A lysine on a helix of the arsenate-mycothiol transferase ArsC1, from Actinomycetes, holds its positive charge out toward the aspartates of a 93-residue minibinder. ArsC1 is our target.

Target sequence: MSTPSVLFVCVKNGGKSQMAAGLMRKAAGDDVEVHSAGTRPGDSVNALSAQTLLEVGVDLTGEHPKPIDPELLSRMDYVITLGSEATIDPVEGPTYLDWDTDEPSTRGIEGIERMRLVRDDIAARVDELAARLRR

Starting binder: SVDYSGMNAEEMYVQFMKTVKGLLAVPKPFRVANETLDDMQRVHREGRADRKQLIAVSEEFIEIARELGRKENDDLADLKDDIENFLAQLKAQ

Predicted complex (target, then binder):
Amino acid sequence: MSTPSVLFVCVKNGGKSQMAAGLMRKAAGDDVEVHSAGTRPGDSVNALSAQTLLEVGVDLTGEHPKPIDPELLSRMDYVITLGSEATIDPVEGPTYLDWDTDEPSTRGIEGIERMRLVRDDIAARVDELAARLRR
Amino acid sequence: SVDYSGMNAEEMYVQFMKTVKGLLAVPKPFRVANETLDDMQRVHREGRADRKQLIAVSEEFIEIARELGRKENDDLADLKDDIENFLAQLKAQ
């Protein structure tokens, strides 16, 4: 069987999609082909996102925001959007999922504490997906 | 979106500040806010904007984004973090 493939997408590809991709690489290793992209890529990986991933042993050094490559998109098994503003015109082929991740700022939690909670929500979703994709 | 190509630094400052202060009245502010930050970053990279003026806009923008983010969605909360990172970059120069 071919290696399952996942593309994580947010708006800027500096935060949530980078975190999801990094966490999936940790969870699944070579069992899953992992990519990330942005619908409107920003300048750099988000510093709090990178910091909170380092806390759990995931190093985003060398990662950078990038646009959706149409050829890559068309060949993915799963395309997962994070954040309600990340919209994709779907192409035939992939299964499209949307992750409505936790947003701690609605309850007054900000800064690195917010980002840790966001990371942990994404990690739980990644672990579940990785377990499903290995079957 | 706003065309900054013919503006000088003062004109860009006035326009950025007008857009940022008006965000509370925009029905779906995320796209306008995100494009505004992208434009601020671009004109900074191009050397066309006054650094102190961008600092002032960024400080106002953070306050507006904080208010919006408490009532809107996670993309606005992420955007506020991005504005804070840009402000730190400007202050470090």

That lysine is the target's K16, and it shares the site with K12, R40 and R114, as well as the acidic D43, E85 and E103. The binder approaches mainly with helices 2 and 4. Every structure and binding outcome here is predicted; nothing is measured. Each mutant of the binder is made from the running best and compared with it.

## Position 73

The binder's loop residue N73 hydrogen-bonds to target E85. What does N73->S do?

Computed binding drops sharply, and no reliable pose emerges. Serine can also donate a hydrogen bond, but it may be too short to reach.

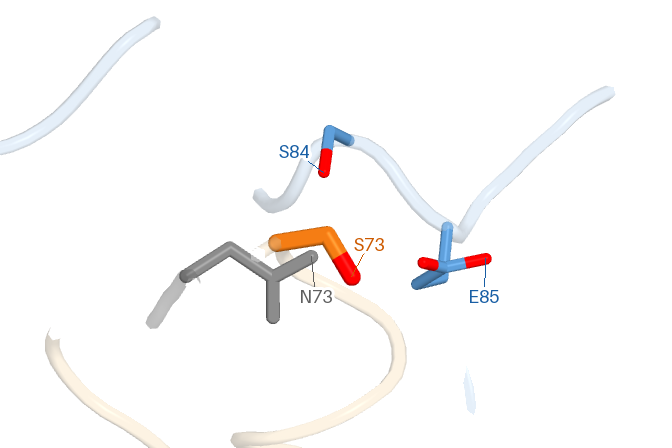
N73->S is laid onto the earlier design's pose beside target S84 and E85, with the old side chain gray, the new one orange and target residues blue. In every panel, a dashed line is a polar contact in that particular model; the text goes by what most predictions agree on, which may be fewer bonds.

## Position 85

On helix 4, N85 only grazes target N46 and A47. Does the extra methylene of N85->Q matter?

It does: computed binding goes up. Q85 rests against target A47 and hydrogen-bonds to its backbone, probably thanks to the longer reach. Elsewhere, binder E35 pairs with target R40, and binder A77 meets target E103. This becomes the running best.

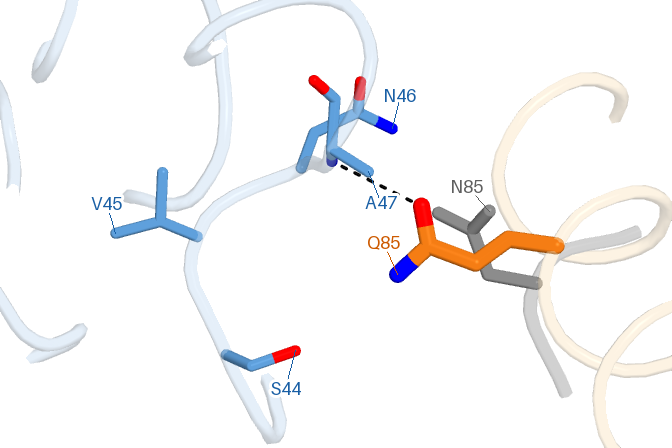
N85->Q is shown with target S44, V45, N46 and A47.

## Positions 31 and 76

Neither R31 on helix 2 nor L76 on helix 4 holds a lasting contact with the target. What comes of R31->P with L76->F?

Computed binding rises greatly, and both mutations carry forward. P31 just brushes target E85, and F76 has no steady partner there. Binder D75 gains contact with target S84 and binder D81 a hydrogen bond to target N46, while salt bridges from binder D74 to target K16 and binder D81 to target R114 disappear. These contacts do not explain so large a gain.

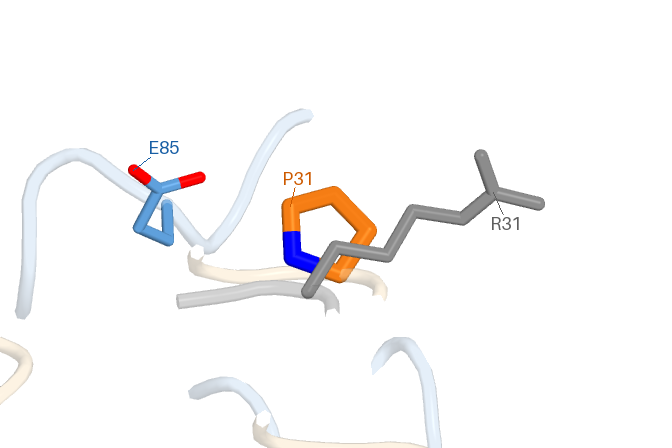
R31->P is shown with target E85.

## Positions 74 and 78

On helix 4, D74 lies against target E103, while D78, also near that acid, forms salt bridges with target K16 and R114. How do D74->T and D78->E fare?

Computed binding falls steeply, leaving no dependable pose. Glutamate keeps the charge, so its extra length may be the trouble, or the loss of the acid at 74.

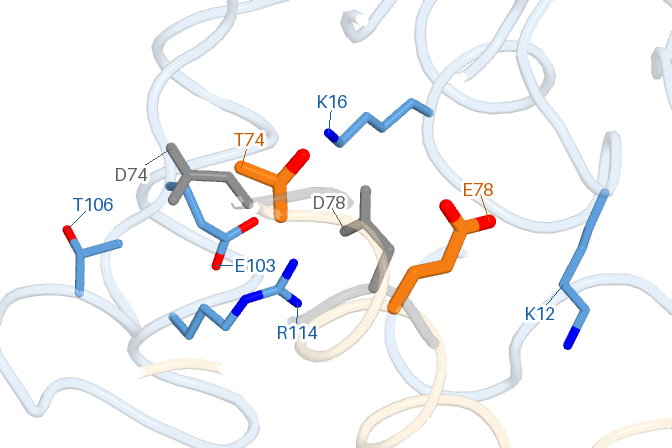
D74->T and D78->E appear with target K16, E103 and R114.

## Positions 30 and 34

On helix 2, F30 leans on target V11 and E85, and N34 hydrogen-bonds to target K12. What follows from F30->I with N34->D?

Computed binding goes far down, and the binder cannot be placed with confidence. Isoleucine may cover less surface than the aromatic ring, though the new acid could also be responsible.

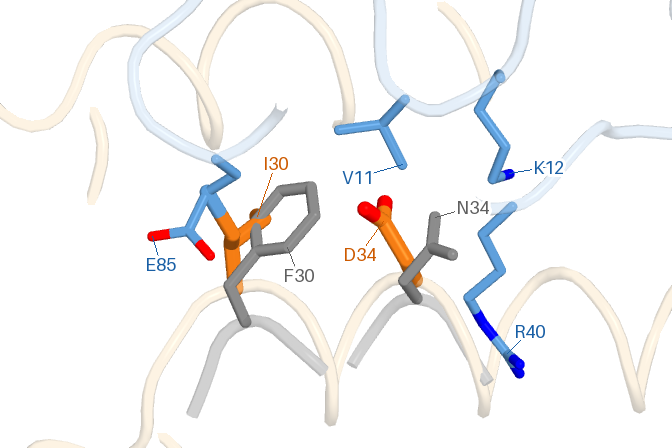
F30->I and N34->D appear with target V11, K12, R40 and E85.

## Positions 78 and 82

D78 pairs with target K16 and R114; one turn along, D82 hydrogen-bonds to target N46. Where do D78->L and D82->S take us?

To much lower computed binding, with no convincing pose. Removing both acids plausibly leaves the target's basic patch short of partners.

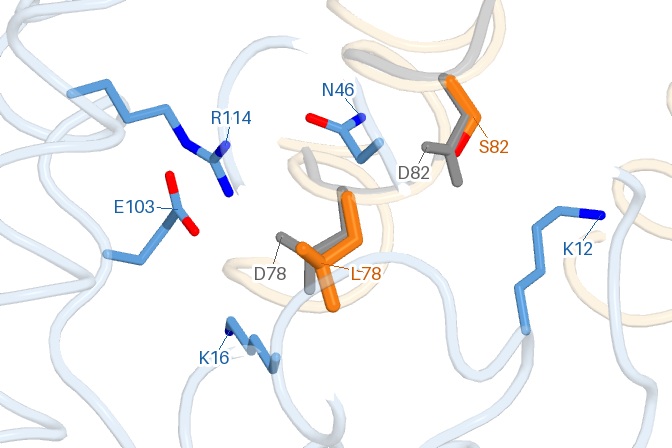
D78->L and D82->S are overlaid on the earlier pose near target K16, N46 and R114.

## Positions 31 and 75

P31 skims target E85. D75, on helix 4, nestles against the target's G83 to E85 loop, hydrogen-bonding to its backbone and to target S84. What about P31->K with D75->L?

The loss in computed binding is large. K31 finds no steady partner, L75 touches only target E85, and binder N73 loses its hydrogen bond to that residue. Leucine's side chain cannot accept hydrogen bonds from the loop, which likely contributes.

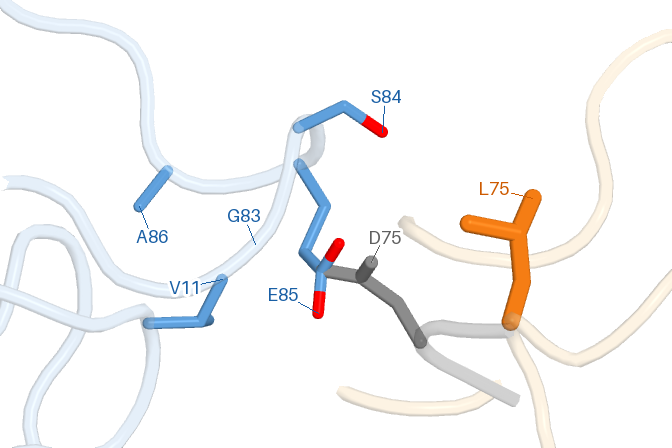
D75->L is shown with target G83, S84 and E85.

## Positions 34 and 38

Helix 2 holds target K12 through a hydrogen bond from N34 and a salt bridge from D38. What if N34->E and D38->N move the acid?

Computed binding goes down. E34 touches target K12 and pairs with target R40, while N38 hardly reaches the lysine. Binder D82 picks up a salt bridge to target K12, but the new pairings apparently fail to replace the old.

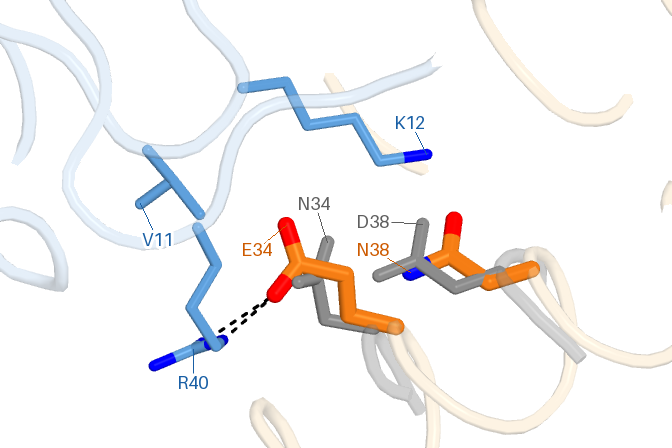
N34->E and D38->N appear with target V11, K12 and R40.

## Positions 78 and 81

D78 bridges target K16 and R114, and its helix 4 neighbor D81 hydrogen-bonds to target N46. How does the site take D78->I and D81->I?

Computed binding plunges, and the pose becomes uncertain. Hydrocarbon side chains probably suit this charged, polar patch poorly.

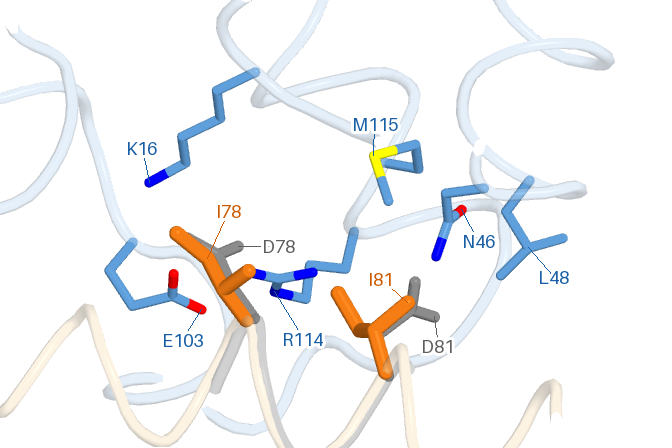
D78->I and D81->I are overlaid on the earlier pose near target K16, N46 and R114.

## Positions 75 and 77

D75 hydrogen-bonds to the backbone of target S84 and E85, and A77 sits against target E103. What happens with D75->R and A77->E?

Computed binding is far lower. R75 does form a salt bridge with target E85, but the backbone bonds vanish. E77 touches target R114 and the like-charged E110, and salt bridges from binder D38 to target K12 and binder D78 to target K16 break. The new ion pair seems a poor trade for aspartate's fit, though E77 may share the blame.

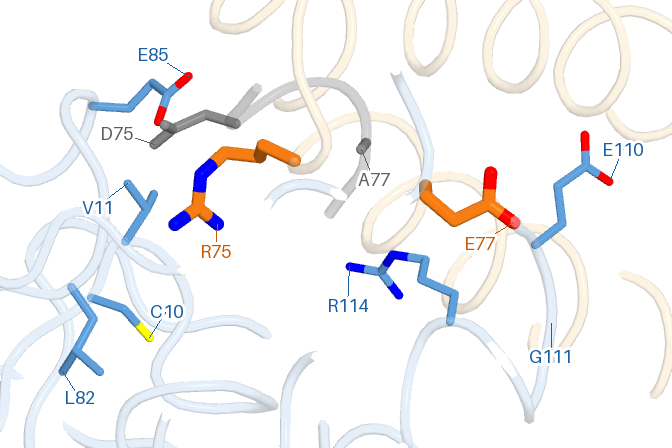
D75->R and A77->E appear with target E85, E110 and R114.

## Positions 73 and 85

N73 hydrogen-bonds to target E85, and the binder's Q85 to target N46 and the A47 backbone. What do N73->S and Q85->N do together?

They send computed binding far down, with no trustworthy pose. Both shorten a hydrogen-bonding side chain, and each shorter residue has already done worse in a single comparison, so lost reach is a likely cause.

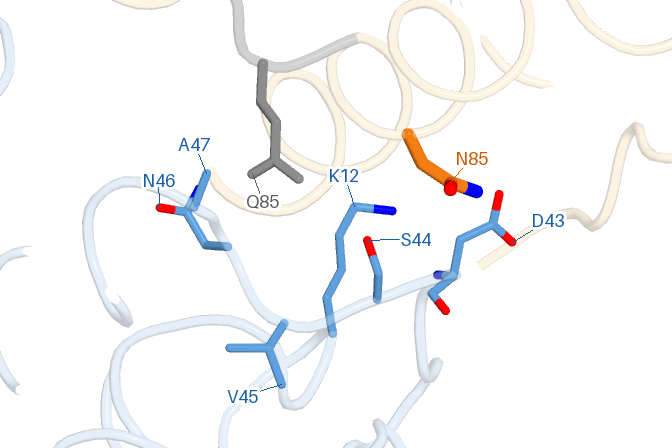
Q85->N is overlaid on the earlier pose near target S44, N46 and A47.

## Positions 37 and 75

L37, on helix 2, lightly touches target K12, while D75 holds the target loop around S84. What should we expect of L37->T with D75->N?

Computed binding drops heavily, and no clear pose forms. Asparagine keeps aspartate's shape but lacks the charge that may suit the loop's backbone NH groups. Threonine could also unsettle helix 2.

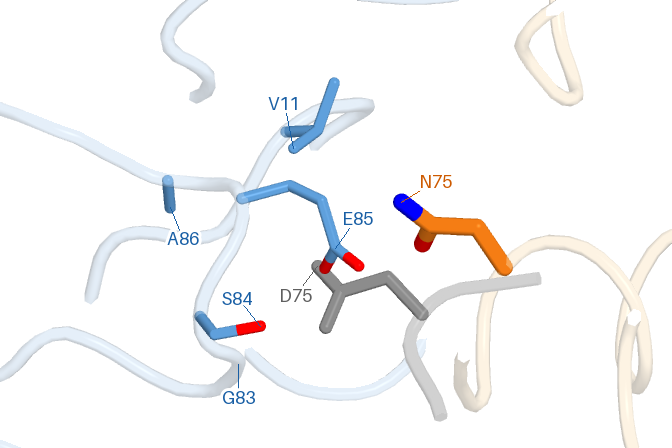
D75->N is shown with target G83, S84 and E85.

## Positions 78 and 82 again

D78 faces target K16 and R114, and D82 bonds to target N46. Which way do D78->R and D82->E move computed binding?

Down, by a wide margin, and without a settled pose. Arginine puts a positive charge beside the target's own, so repulsion is likely, although E82 is not tested alone.

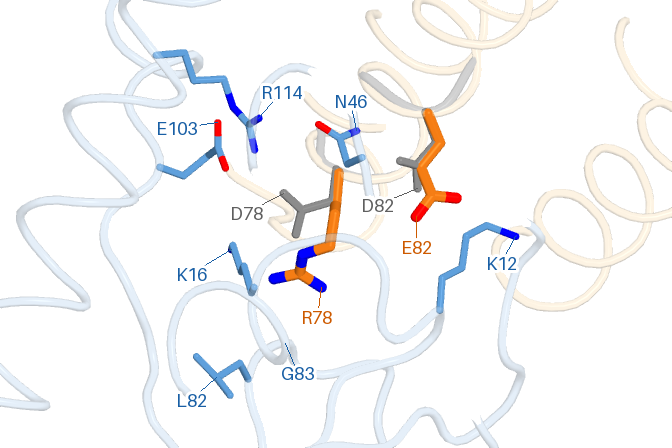
D78->R and D82->E are overlaid on the earlier pose near target K12, K16, N46 and R114.

## Position 81

D81 hydrogen-bonds to target N46. What does swapping acid for amide, D81->N, change?

Computed binding falls a long way, and the binder's placement is unresolved. Since asparagine can still hydrogen-bond, the charge probably matters, perhaps by attracting nearby target R114.

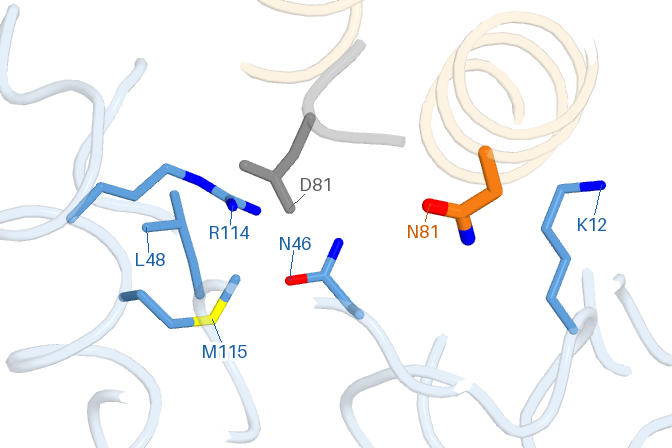
D81->N is overlaid on the earlier pose near target K12, N46 and R114.

## Positions 34 and 63

N34 hydrogen-bonds to target K12, while E63, on helix 3, has no stable target contact. How do N34->M and E63->P turn out?

Computed binding goes up, and both join the running best. M34 lies against target V11 and R40; P63 has no steady contact. Helix 3 now engages, with binder R66 on target E110 and the backbone of binder G69 hydrogen-bonding to target S105 and T106, though binder D75 loses some contact with target S84. Methionine's flexible nonpolar chain may fit better, or proline may reshape helix 3; this mutant cannot separate the two.

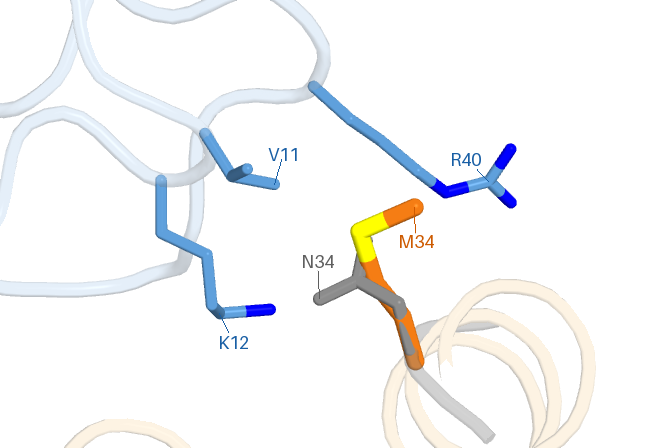
N34->M is shown with target V11, K12 and R40.

## Positions 30 and 74

F30 covers target V11 and E85. D74 now pairs with target K16 and R114 and hydrogen-bonds to target E103 and S105. What of F30->K with D74->K?

Computed binding sinks sharply, with no credible pose. K74 would likely repel aspartate's former basic partners, and K30 gives up the ring's packing.

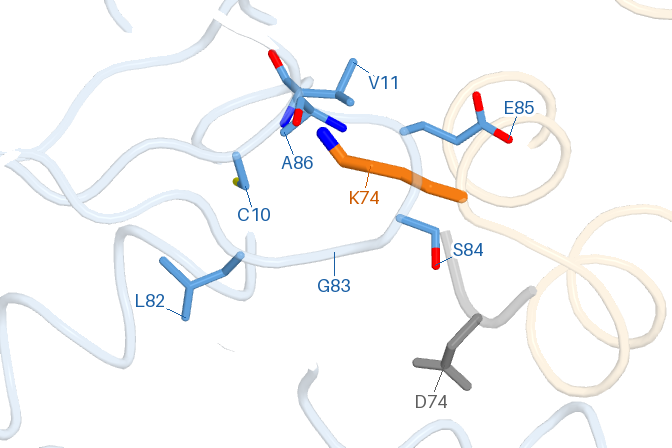
D74->K is overlaid on the earlier pose with target V11, G83, S84 and E85.

## Positions 34 and 73

M34 rests on target V11 and R40, while N73 touches target S84 and hydrogen-bonds to target E85. What results from M34->D with N73->S?

A large fall in computed binding, and no assured pose. S73 is damaging on its own in the starting binder, so we cannot tell how much losing methionine's packing adds.

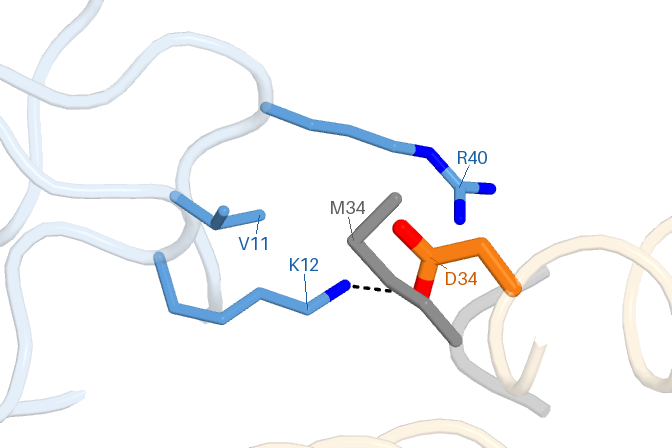
M34->D is shown with target V11, K12 and R40.

## What this target wants

The overall best carries R31->P, N34->M, E63->P, L76->F and N85->Q. Its computed binding is far above the start's, and its interface is confidently predicted.

Its sequence: SVDYSGMNAEEMYVQFMKTVKGLLAVPKPFPVAMETLDDMQRVHREGRADRKQLIAVSEEFIPIARELGRKENDDFADLKDDIEQFLAQLKAQ

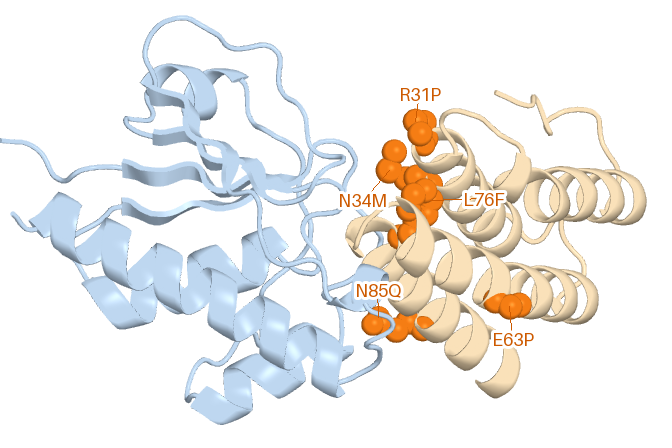
The whole final complex shows the target in pale blue and the binder in pale orange, with side chains that differ from the start as orange spheres.

The predictions favor an acidic face on binder helix 4: aspartates at 74, 78 and 81 for the target's K16 and R114 patch, and at 75 for the backbone of target S84 and E85. Of these, only D81 is tested alone. They also favor amides with enough reach, binder N73 for target E85 and binder Q85 for target S44 and A47.

On helix 2, the favored design sets nonpolar F30 and M34 against target V11, D38 against target K12 and R40, and R45 against target D43. Helix 3 adds R66 opposite target E110, and the G69 backbone beside target S105 and T106. Binder P31, P63 and F76 arrive in paired mutations, so their separate worth is unknown.

The predictions argue against shortening the binder's side chains at 73 or 85 and against neutralizing 81. With less certainty about each position, they also disfavor replacing its F30 or D38, or putting hydrophobic or positive side chains in place of the helix 4 aspartates.